# Minibinder variants against a rosid RNase III domain-containing protein

The target was an RNase III domain-containing protein from rosids.

Target sequence: MASSQISNADAESLLPHELTLISLEDKDKTNGSGSGSGPLITSTDPDQPLEMVEKILNYEFKDKSLLLEAFTDTSYGEDFSNERLEFFGDTILDMVITIDIFYSYPKESPGSMTNLRAVNVDTEKLARVAVKHNLYRFLRHKKPFLDNQIQEFVEAIEKNPTLHSRGLVKVPKSLANIVESTIGALFMDCKSIETVWKVIKPLLEPIIPLDKLETHPVTELYEMCQKRNLKLKAKDTWKENKAYSFFVKDKLVGRGEHLIKKETARNCAAKDAIAKFSTFFGDL

Starting binder: RRRRLSRSEQADEDQLLAVVIKGLLDGTIEFFEEDVRDVFGGDAELERIVRRLSPEQRARIFRRVEAARSPREAVRIFLAEARALL

Modelled complex:
């Protein structure tokens, strides 16, 4: 029973006001040497943004209104938005990734294939695709803090150059949405699963392979403790201080914090414990 | 109506819940008692359920949960067994 003043929505509204004073759009883009290939300022020409996206995709739309729709967030205020194309593209993406996994791993169990598919189509994977290929620069939106959230995500994934963080990185959903809506738009324009796969496969590479799929951090920590007959104690203080902690032999071995999701704090705590495990238990 | 977790997010949650259930049943995972002072659900509520089970019941349920074909089935098995015994 948190008061309405301390709700996550209230905290989020306060943070964006503070961030407005430090607009990233006016900054020297020195950190853009790894990202700023798109001429954002020079791409305000109405026809140029769509042509640039088609070049990224290596596909020319017969119906360019589909591509415009795919890059229009509901916040932009048009009579249309990318929501329907996103819904449709989510299904197409699942299908083409499932086909790829099915042929790549003919001996794997359905459970194993389900886990592998999950990380290859989830919000973080797709958001990483949007950043890698500069697709986010063409998103039409009026969300007051989204550009800052995107920049935070870019910086976070540069610090963690893994294929997937398993929930350790805060992901702007709008980035994943445009990848899914682009896939939906592609299918609506060409009506061919084969063509969709040819277009999007290069964007999705590297497909996370089975041997690089990291075990969920809590599962890994549990298995490490189970093997060694150690008891793992968990302490959930997220309501009080936004943290989650793990203890072994009464020692704090891992702590994670996350302002919005307890589950992320827990995953961070487990990852922290794994990284430190040999340090705490070298005498095992 | 809120849009639910994505398919991958739901699969992750099912895996986690299954692992926590297994760890509680085999004694590998515990929670601090004082963490249940406020209204909360989730992991501490599962521990309270497991504590009401006899060691024999925990071992039997653990074997069924461990043999489950999926994390979601493991959770269903646990909840059905707990409901029938408590």
């Amino acid at each position: 029973m948190a008061s309405s003043q301390i709700s996550n929505a209230d905290a989020e509204s306060l943070l964006p006001h503070e961030l407005t004073l430090i607009s990233l759009e006016d900054k020297d883009k020195t950190n853009g040497s790894g990202s700023g290939s798109g001429p954002l300022i020079t791409s305000t020409d109405p026809d140029q943004p769509l042509e640039m996206v088609e070049k990224i995709l290596n596909y020319e739309f017969k119906d360019k209104s589909l591509l415009l729709e795919a890059f229009t967030d509901t916040s932009y205020g048009e009579d249309f938005s990318n929501e329907r194309l996103e819904f449709f593209g989510d299904t197409i993406l699942d299908m083409v990734i499932t086909i790829d996994i099915f042929y790549s791993y003919p001996k794997e169990s359905p459970g194993s294939m389900t886990n592998l598919r999950a990380v290859n189509v989830d919000t973080e994977k797709l958001a990483r695709v949007a950043v890698k290929h500069n697709l986010y620069r063409f998103l039409r939106h009026k969300k007051p803090f989204l550009d800052n959230q995107i920049q935070e995500f870019v910086e976070a994934i540069e610090k963690n150059p893994t294929l997937h963080s398993r929930g350790l990185v805060k992901v702007p959903k709008s980035l994943a949405n445009i990848v899914e809506s682009t896939i939906g738009a592609l299918f609506m324009d060409c009506k061919s699963i084969e063509t969709v796969w040819k277009v999007i496969k290069p964007l999705l590479e590297p497909i996370i392979p089975l041997d690089k799929l990291e075990t969920h951090p809590v599962t890994e920590l549990y298995e490490m403790c189970q093997k060694r007959n150690l008891k793992l104690k968990a302490k959930d203080t997220w309501k009080e201080n936004k943290a989650y902690s793990f203890f072994v032999k009464d020692k704090l071995v891992g702590r994670g914090e996350h302002l919005i999701k307890k589950e992320t704090a827990r995953n961070c705590a487990a990852k922290d414990a794994i990284a430190k495990f040999s340090t705490f238990f070298g005498d095992l | 109506r809120r849009r639910r977790l994505s398919r991958s997010e739901q699969a992750d949650e099912d895996q986690l819940l299954a692992v926590v259930i297994k760890g509680l049943l085999d004694g590998t995972i515990e929670f601090f008692e004082e963490d249940v002072r406020d209204v909360f659900g989730g992991d501490a509520e599962l521990e309270r359920i497991v504590r009401r089970l006899s060691p024999e019941q925990r071992a039997r349920i653990f074997r069924r949960v461990e043999a489950a074909r999926s994390p979601r089935e493991a959770v269903r098995i646990f909840l059905a067994e707990a409901r029938a015994l408590l």

All structures and binding outcomes were computed, not measured.

(1) Predicted affinity for the Q15F/E30D variant fell sharply from that of the starting design, the initial reference. Binder Gln15 in helix 1 had grazed target Asn115 and Arg166, while loop residue Glu30 had paired its backbone with target Leu232 and Ala234. The variant could not be placed reliably, leaving the cause unresolved.

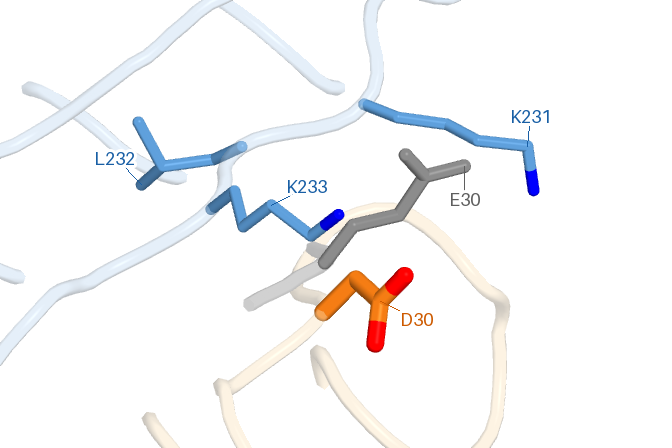
E30D near target Lys231, Leu232 and Lys233, with the old side chain gray, the new one orange and target residues blue. Only one of the repeated predictions is pictured each time, with dashes for its possible hydrogen bonds; the discussion ignores those that don't recur across predictions.

(2) With R7Y/G27W, modelled binding deteriorated greatly. Binder Arg7 in helix 1 had formed a salt bridge with target Asp94, and loop residue Gly27 a backbone hydrogen bond to target Lys231. No dependable pose emerged; the lost charge or added bulk may have been responsible.

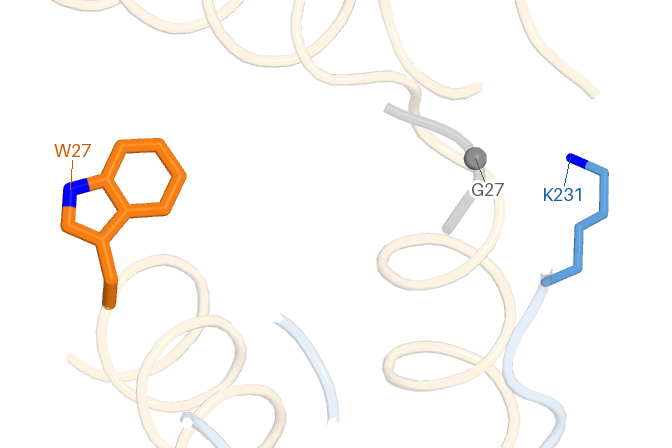
G27W beside target Lys231, with the variant laid onto the reference pose.

(3) With Q15E/I29F/F62Y, the complex was predicted to be more stable. Binder Glu15 packed against target His216, and loop residue 29 exchanged target Tyr222 for Leu232, Ala234 and Phe246. In binder helix 4, the added hydroxyl let Tyr62 hydrogen-bond to target Tyr222 and Gln226, where phenylalanine had made little contact. No single mutation could be credited, and this variant became the reference.

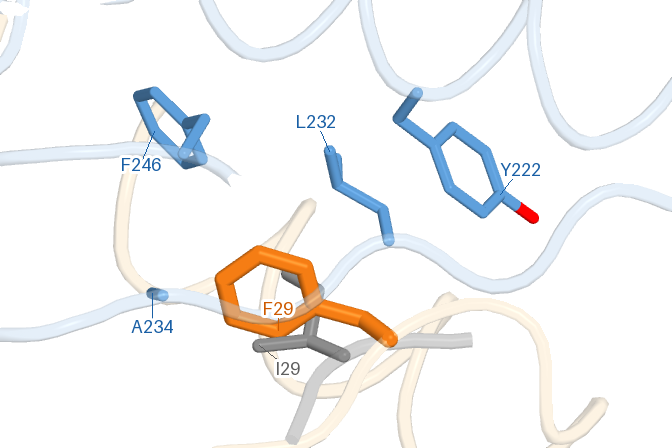
I29F among target Tyr222, Leu232, Ala234 and Phe246.

(4) The computed outcome of E15Q/L16F/F29I was an improvement in target engagement. Two mutations restored starting residues: Gln15 stayed against target His216, and Ile29 met target Tyr222 and Leu232. In binder helix 1, Phe16 kept leucine's partners, target Val218 and Arg266. Its larger ring may have covered them better, although this was not tested separately. The variant became the reference.

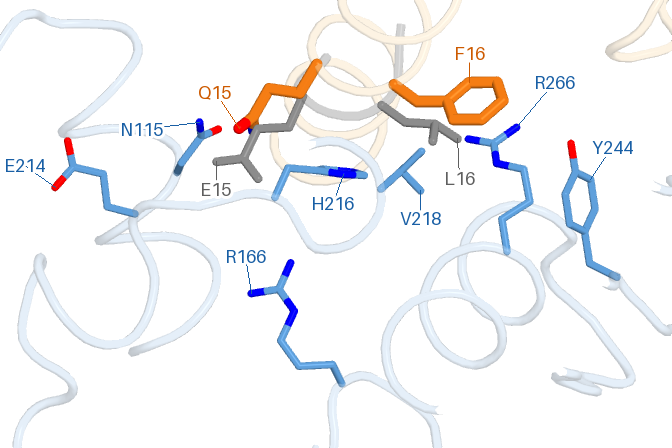
L16F and E15Q near target His216, Val218 and Arg266.

(5) Predicted affinity for the F32P/E45R variant rose. The pose shifted, and binder loop residue 32 traded target Lys233 and Phe247 for Asp236 and Tyr244, still packing against Ala234 and Lys235. Binder Phe31 moved from target Ala234 to Val218, and binder Arg7 reached target Val121. Proline may have stiffened the loop favorably, despite losing a backbone hydrogen bond. Position 45 in binder helix 3 made no lasting contact before or after. Both mutations entered the reference.

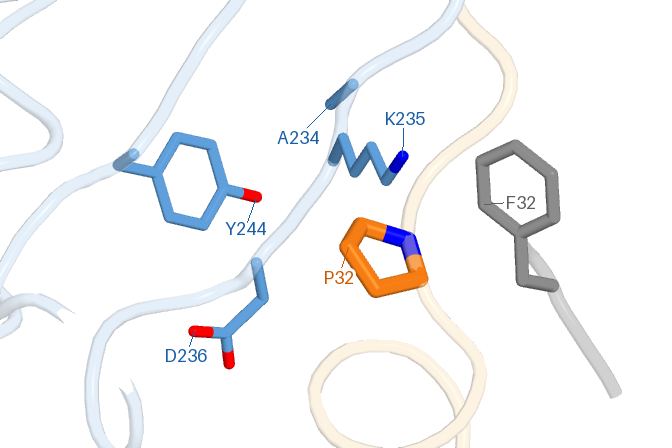
F32P beside target Ala234, Lys235, Asp236 and Tyr244, with the old binder laid onto the new pose.

(6) For E9W/Q15F/K22I, all in helix 1, predicted binding deteriorated severely. Binder position 9 gave up a salt bridge with target Lys261 to rest against Arg166, while Phe15 and Ile22 still met target His216 and Tyr222, respectively. The binder shifted, and its Arg7 lost salt bridges to target Asp90 and Asp94. A new bridge from binder Arg1 to Asp90 apparently did not compensate.

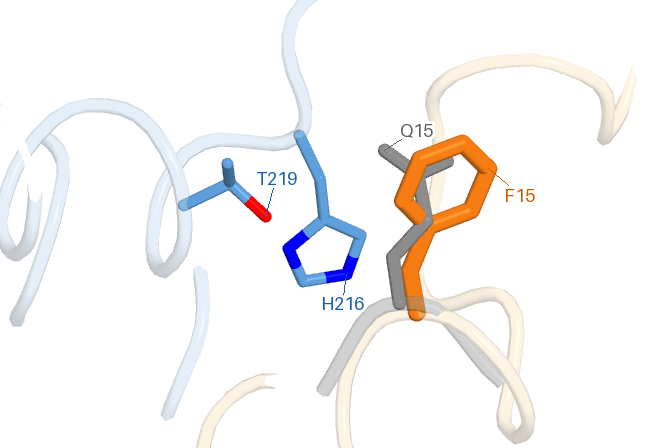
Q15F near target His216 and Thr219, with the old binder laid onto the new pose.

(7) With R4A/E34N/D35E, the modelled complex was about as stable as before, and the reference was kept. In binder helix 2, Asn34 hydrogen-bonded to target Asp236, relieving a like-charge pairing but losing a salt bridge to target Lys262, effects that may have cancelled. Binder Glu35 preserved aspartate's bonds to target Tyr244, Lys262 and Arg266. Loop position 4 remained unengaged.

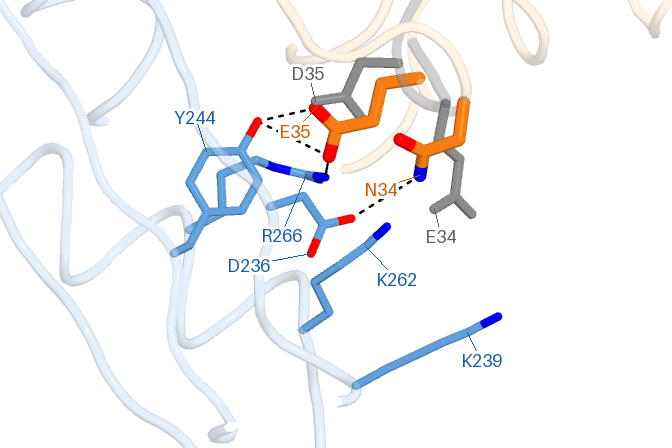
D35E and E34N near target Asp236, Tyr244, Lys262 and Arg266.

(8) The predicted outcome of K22S/G27R/E34L was a large loss of engagement. In the reference, these positions lay against target Tyr222, near Lys231 and in a salt bridge with Lys262, respectively. Reduced packing, charge repulsion or the missing acid could have contributed, but there was no trustworthy pose to distinguish them.

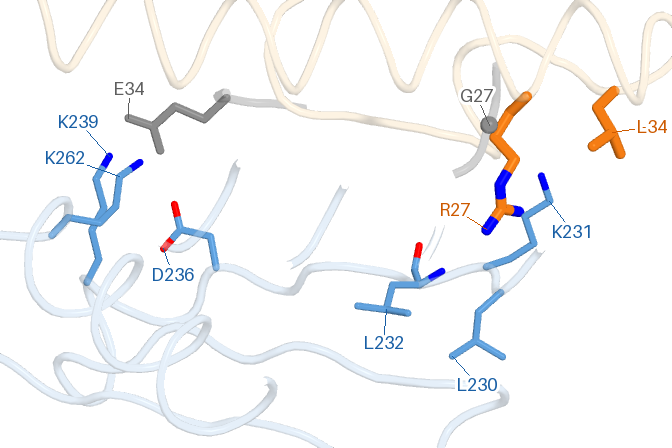
E34L and G27R near target Lys231, Asp236 and Lys262, with the variant laid onto the reference pose.

(9) Predicted affinity for the Q15T/F31I/S70R variant went down. Binder Thr15 still met target His216, and loop residue Arg70 packed against target Gly111, which serine had only brushed. However, binder position 31 left target Val218, the pose shifted, and binder Arg7 lost target Asp90 and Val121. The Phe31 ring may have helped seat the binder.

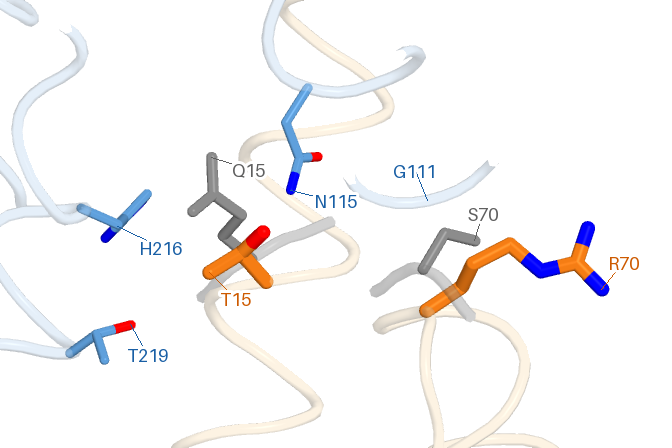
Q15T and S70R with target Gly111, Asn115, His216 and Thr219.

(10) With D12Q/V19P/K22L, computed binding deteriorated greatly. Binder position 12 lost its hydrogen bonds to target His216 and Asn267, and binder Ser8 its bond to target Asp122. Binder Pro19 retained packing against target Val218, Thr219 and Tyr222, as did Leu22 against Tyr222. The missing bonds, or strain from proline within helix 1, could explain the decline.

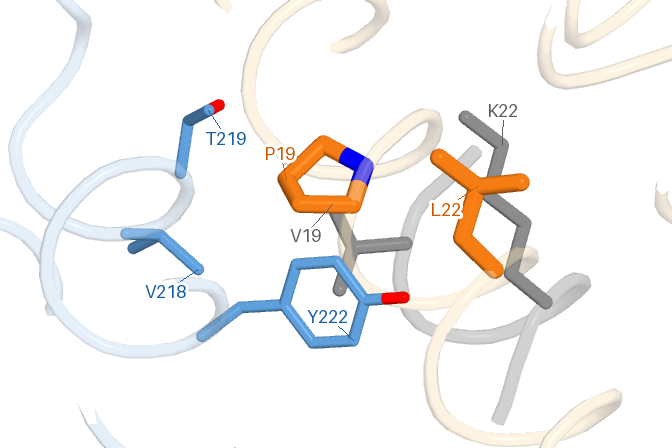
V19P and K22L beside target Val218, Thr219 and Tyr222.

(11) With R3M/K22R/E34F, the complex was expected to be less stable. Binder loop residue Met3 removed a positive charge near target Lys173 and Lys261, and Arg22 added a salt bridge to target Glu223. Binder position 34 exchanged its bridge with target Lys262 for packing against Lys233, Ala234 and Phe246. Lost links from binder Arg7 and Ser8 to target Asp90 and Asp122 may have helped outweigh the gains.

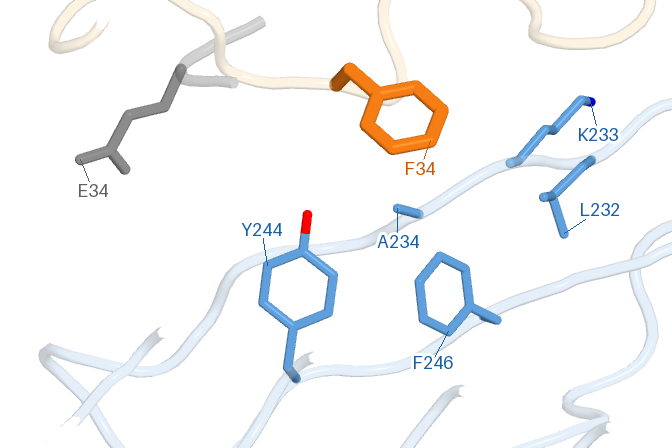
E34F near target Lys233, Ala234 and Phe246, with the old binder laid onto the new pose.

(12) The modelled outcome of S6V/P32N was a large loss of engagement. Binder loop residue Ser6 had only skimmed target Thr123, whereas Pro32 had rested against target Ala234, Lys235, Asp236 and Tyr244. Neither replacement held a contact, and the pose shifted, parting binder Arg7 from target Asp94. Removal of the proline seemed the likelier cause.

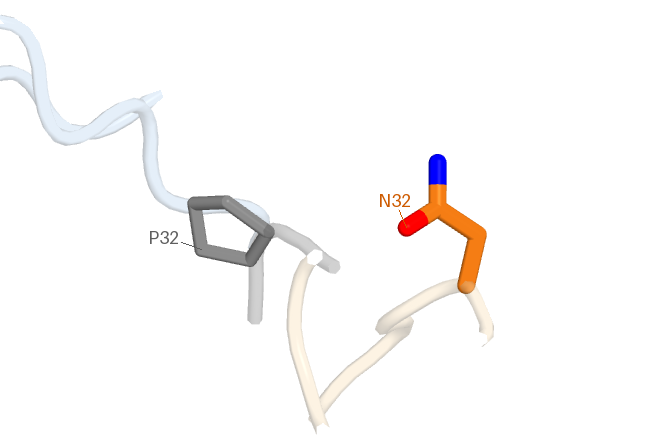
P32N, with the old binder laid onto the new pose and no target residue close enough to draw.

(13) Predicted affinity for the Q15T/I29W variant decreased. Binder Thr15 remained against target His216, while position 29 exchanged target Tyr222 for Val218, keeping Leu232 and Phe246. Binder Phe31 lost target Val218, and Pro32 lost target Lys235 and Asp236, suggesting that tryptophan crowded its neighbors. Q15T, shared with variant 9, could also have contributed.

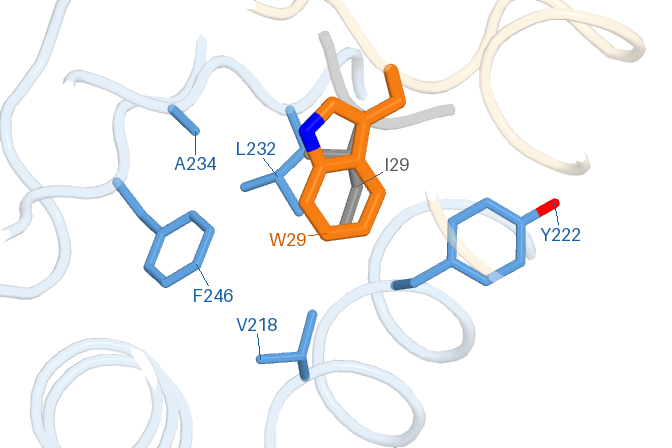
I29W among target Val218, Tyr222, Leu232 and Phe246.

(14) For S6T/G27Q/E30D, predicted binding was essentially unchanged, and the reference stood. Binder Thr6 made no persistent contact, and Gln27, like glycine, only grazed target Lys231. Binder Asp30 kept the backbone pairing with target Leu232 and Ala234. This tolerance pointed to Q15F as the more probable liability in variant 1.

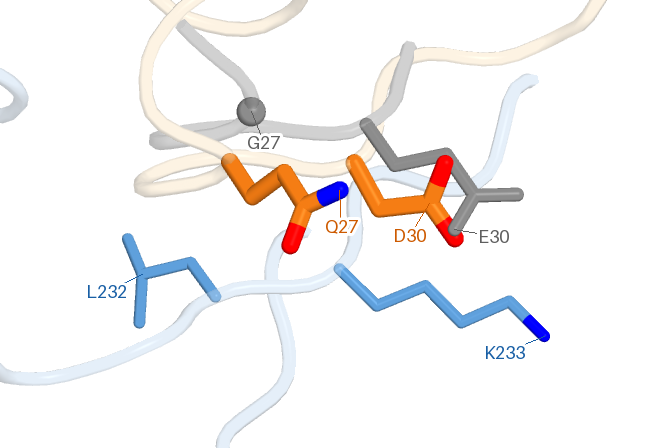
E30D and G27Q beside target Leu232 and Lys233.

The best design overall was variant 5, which carried L16F/F32P/E45R/F62Y relative to the start. It had a confidently modelled interface and was predicted to bind far better than the starting design.

Final binder: RRRRLSRSEQADEDQFLAVVIKGLLDGTIEFPEEDVRDVFGGDARLERIVRRLSPEQRARIYRRVEAARSPREAVRIFLAEARALL

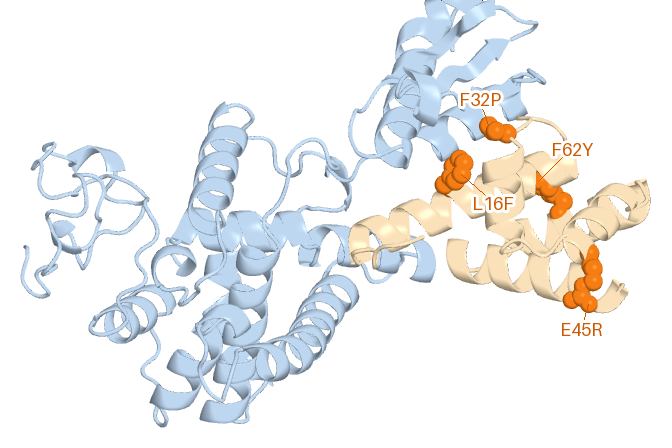
The final complex, with the target pale blue, the binder pale orange and side chains that differ from the start as orange spheres.

The predictions favored a binder whose helix 1 began with polar contacts: Arg7 to target Asp90 and Asp94, Ser8 to target Asp122, Glu9 to target Lys261, and Asp12 to target His216 and Asn267. Hydrophobic Phe16 and Val19 then covered the target helix around Val218 and Tyr222, with binder Tyr62 adding hydrogen bonds. In the loop after helix 1, they favored backbone pairing through positions 28 and 30 and nonpolar packing by Ile29, Phe31 and Pro32, followed by an acid at position 35 facing target Lys262 and Arg266.

They disfavored removing the binder's polar anchors or Pro32, and introducing phenylalanine or threonine at position 15, proline at 19, tryptophan or arginine at 27, tryptophan at 29, isoleucine at 31 or hydrophobic residues at 34. Every variant that replaced Lys22 also had lower predicted affinity. Because mutations were always combined, these preferences remained inferences.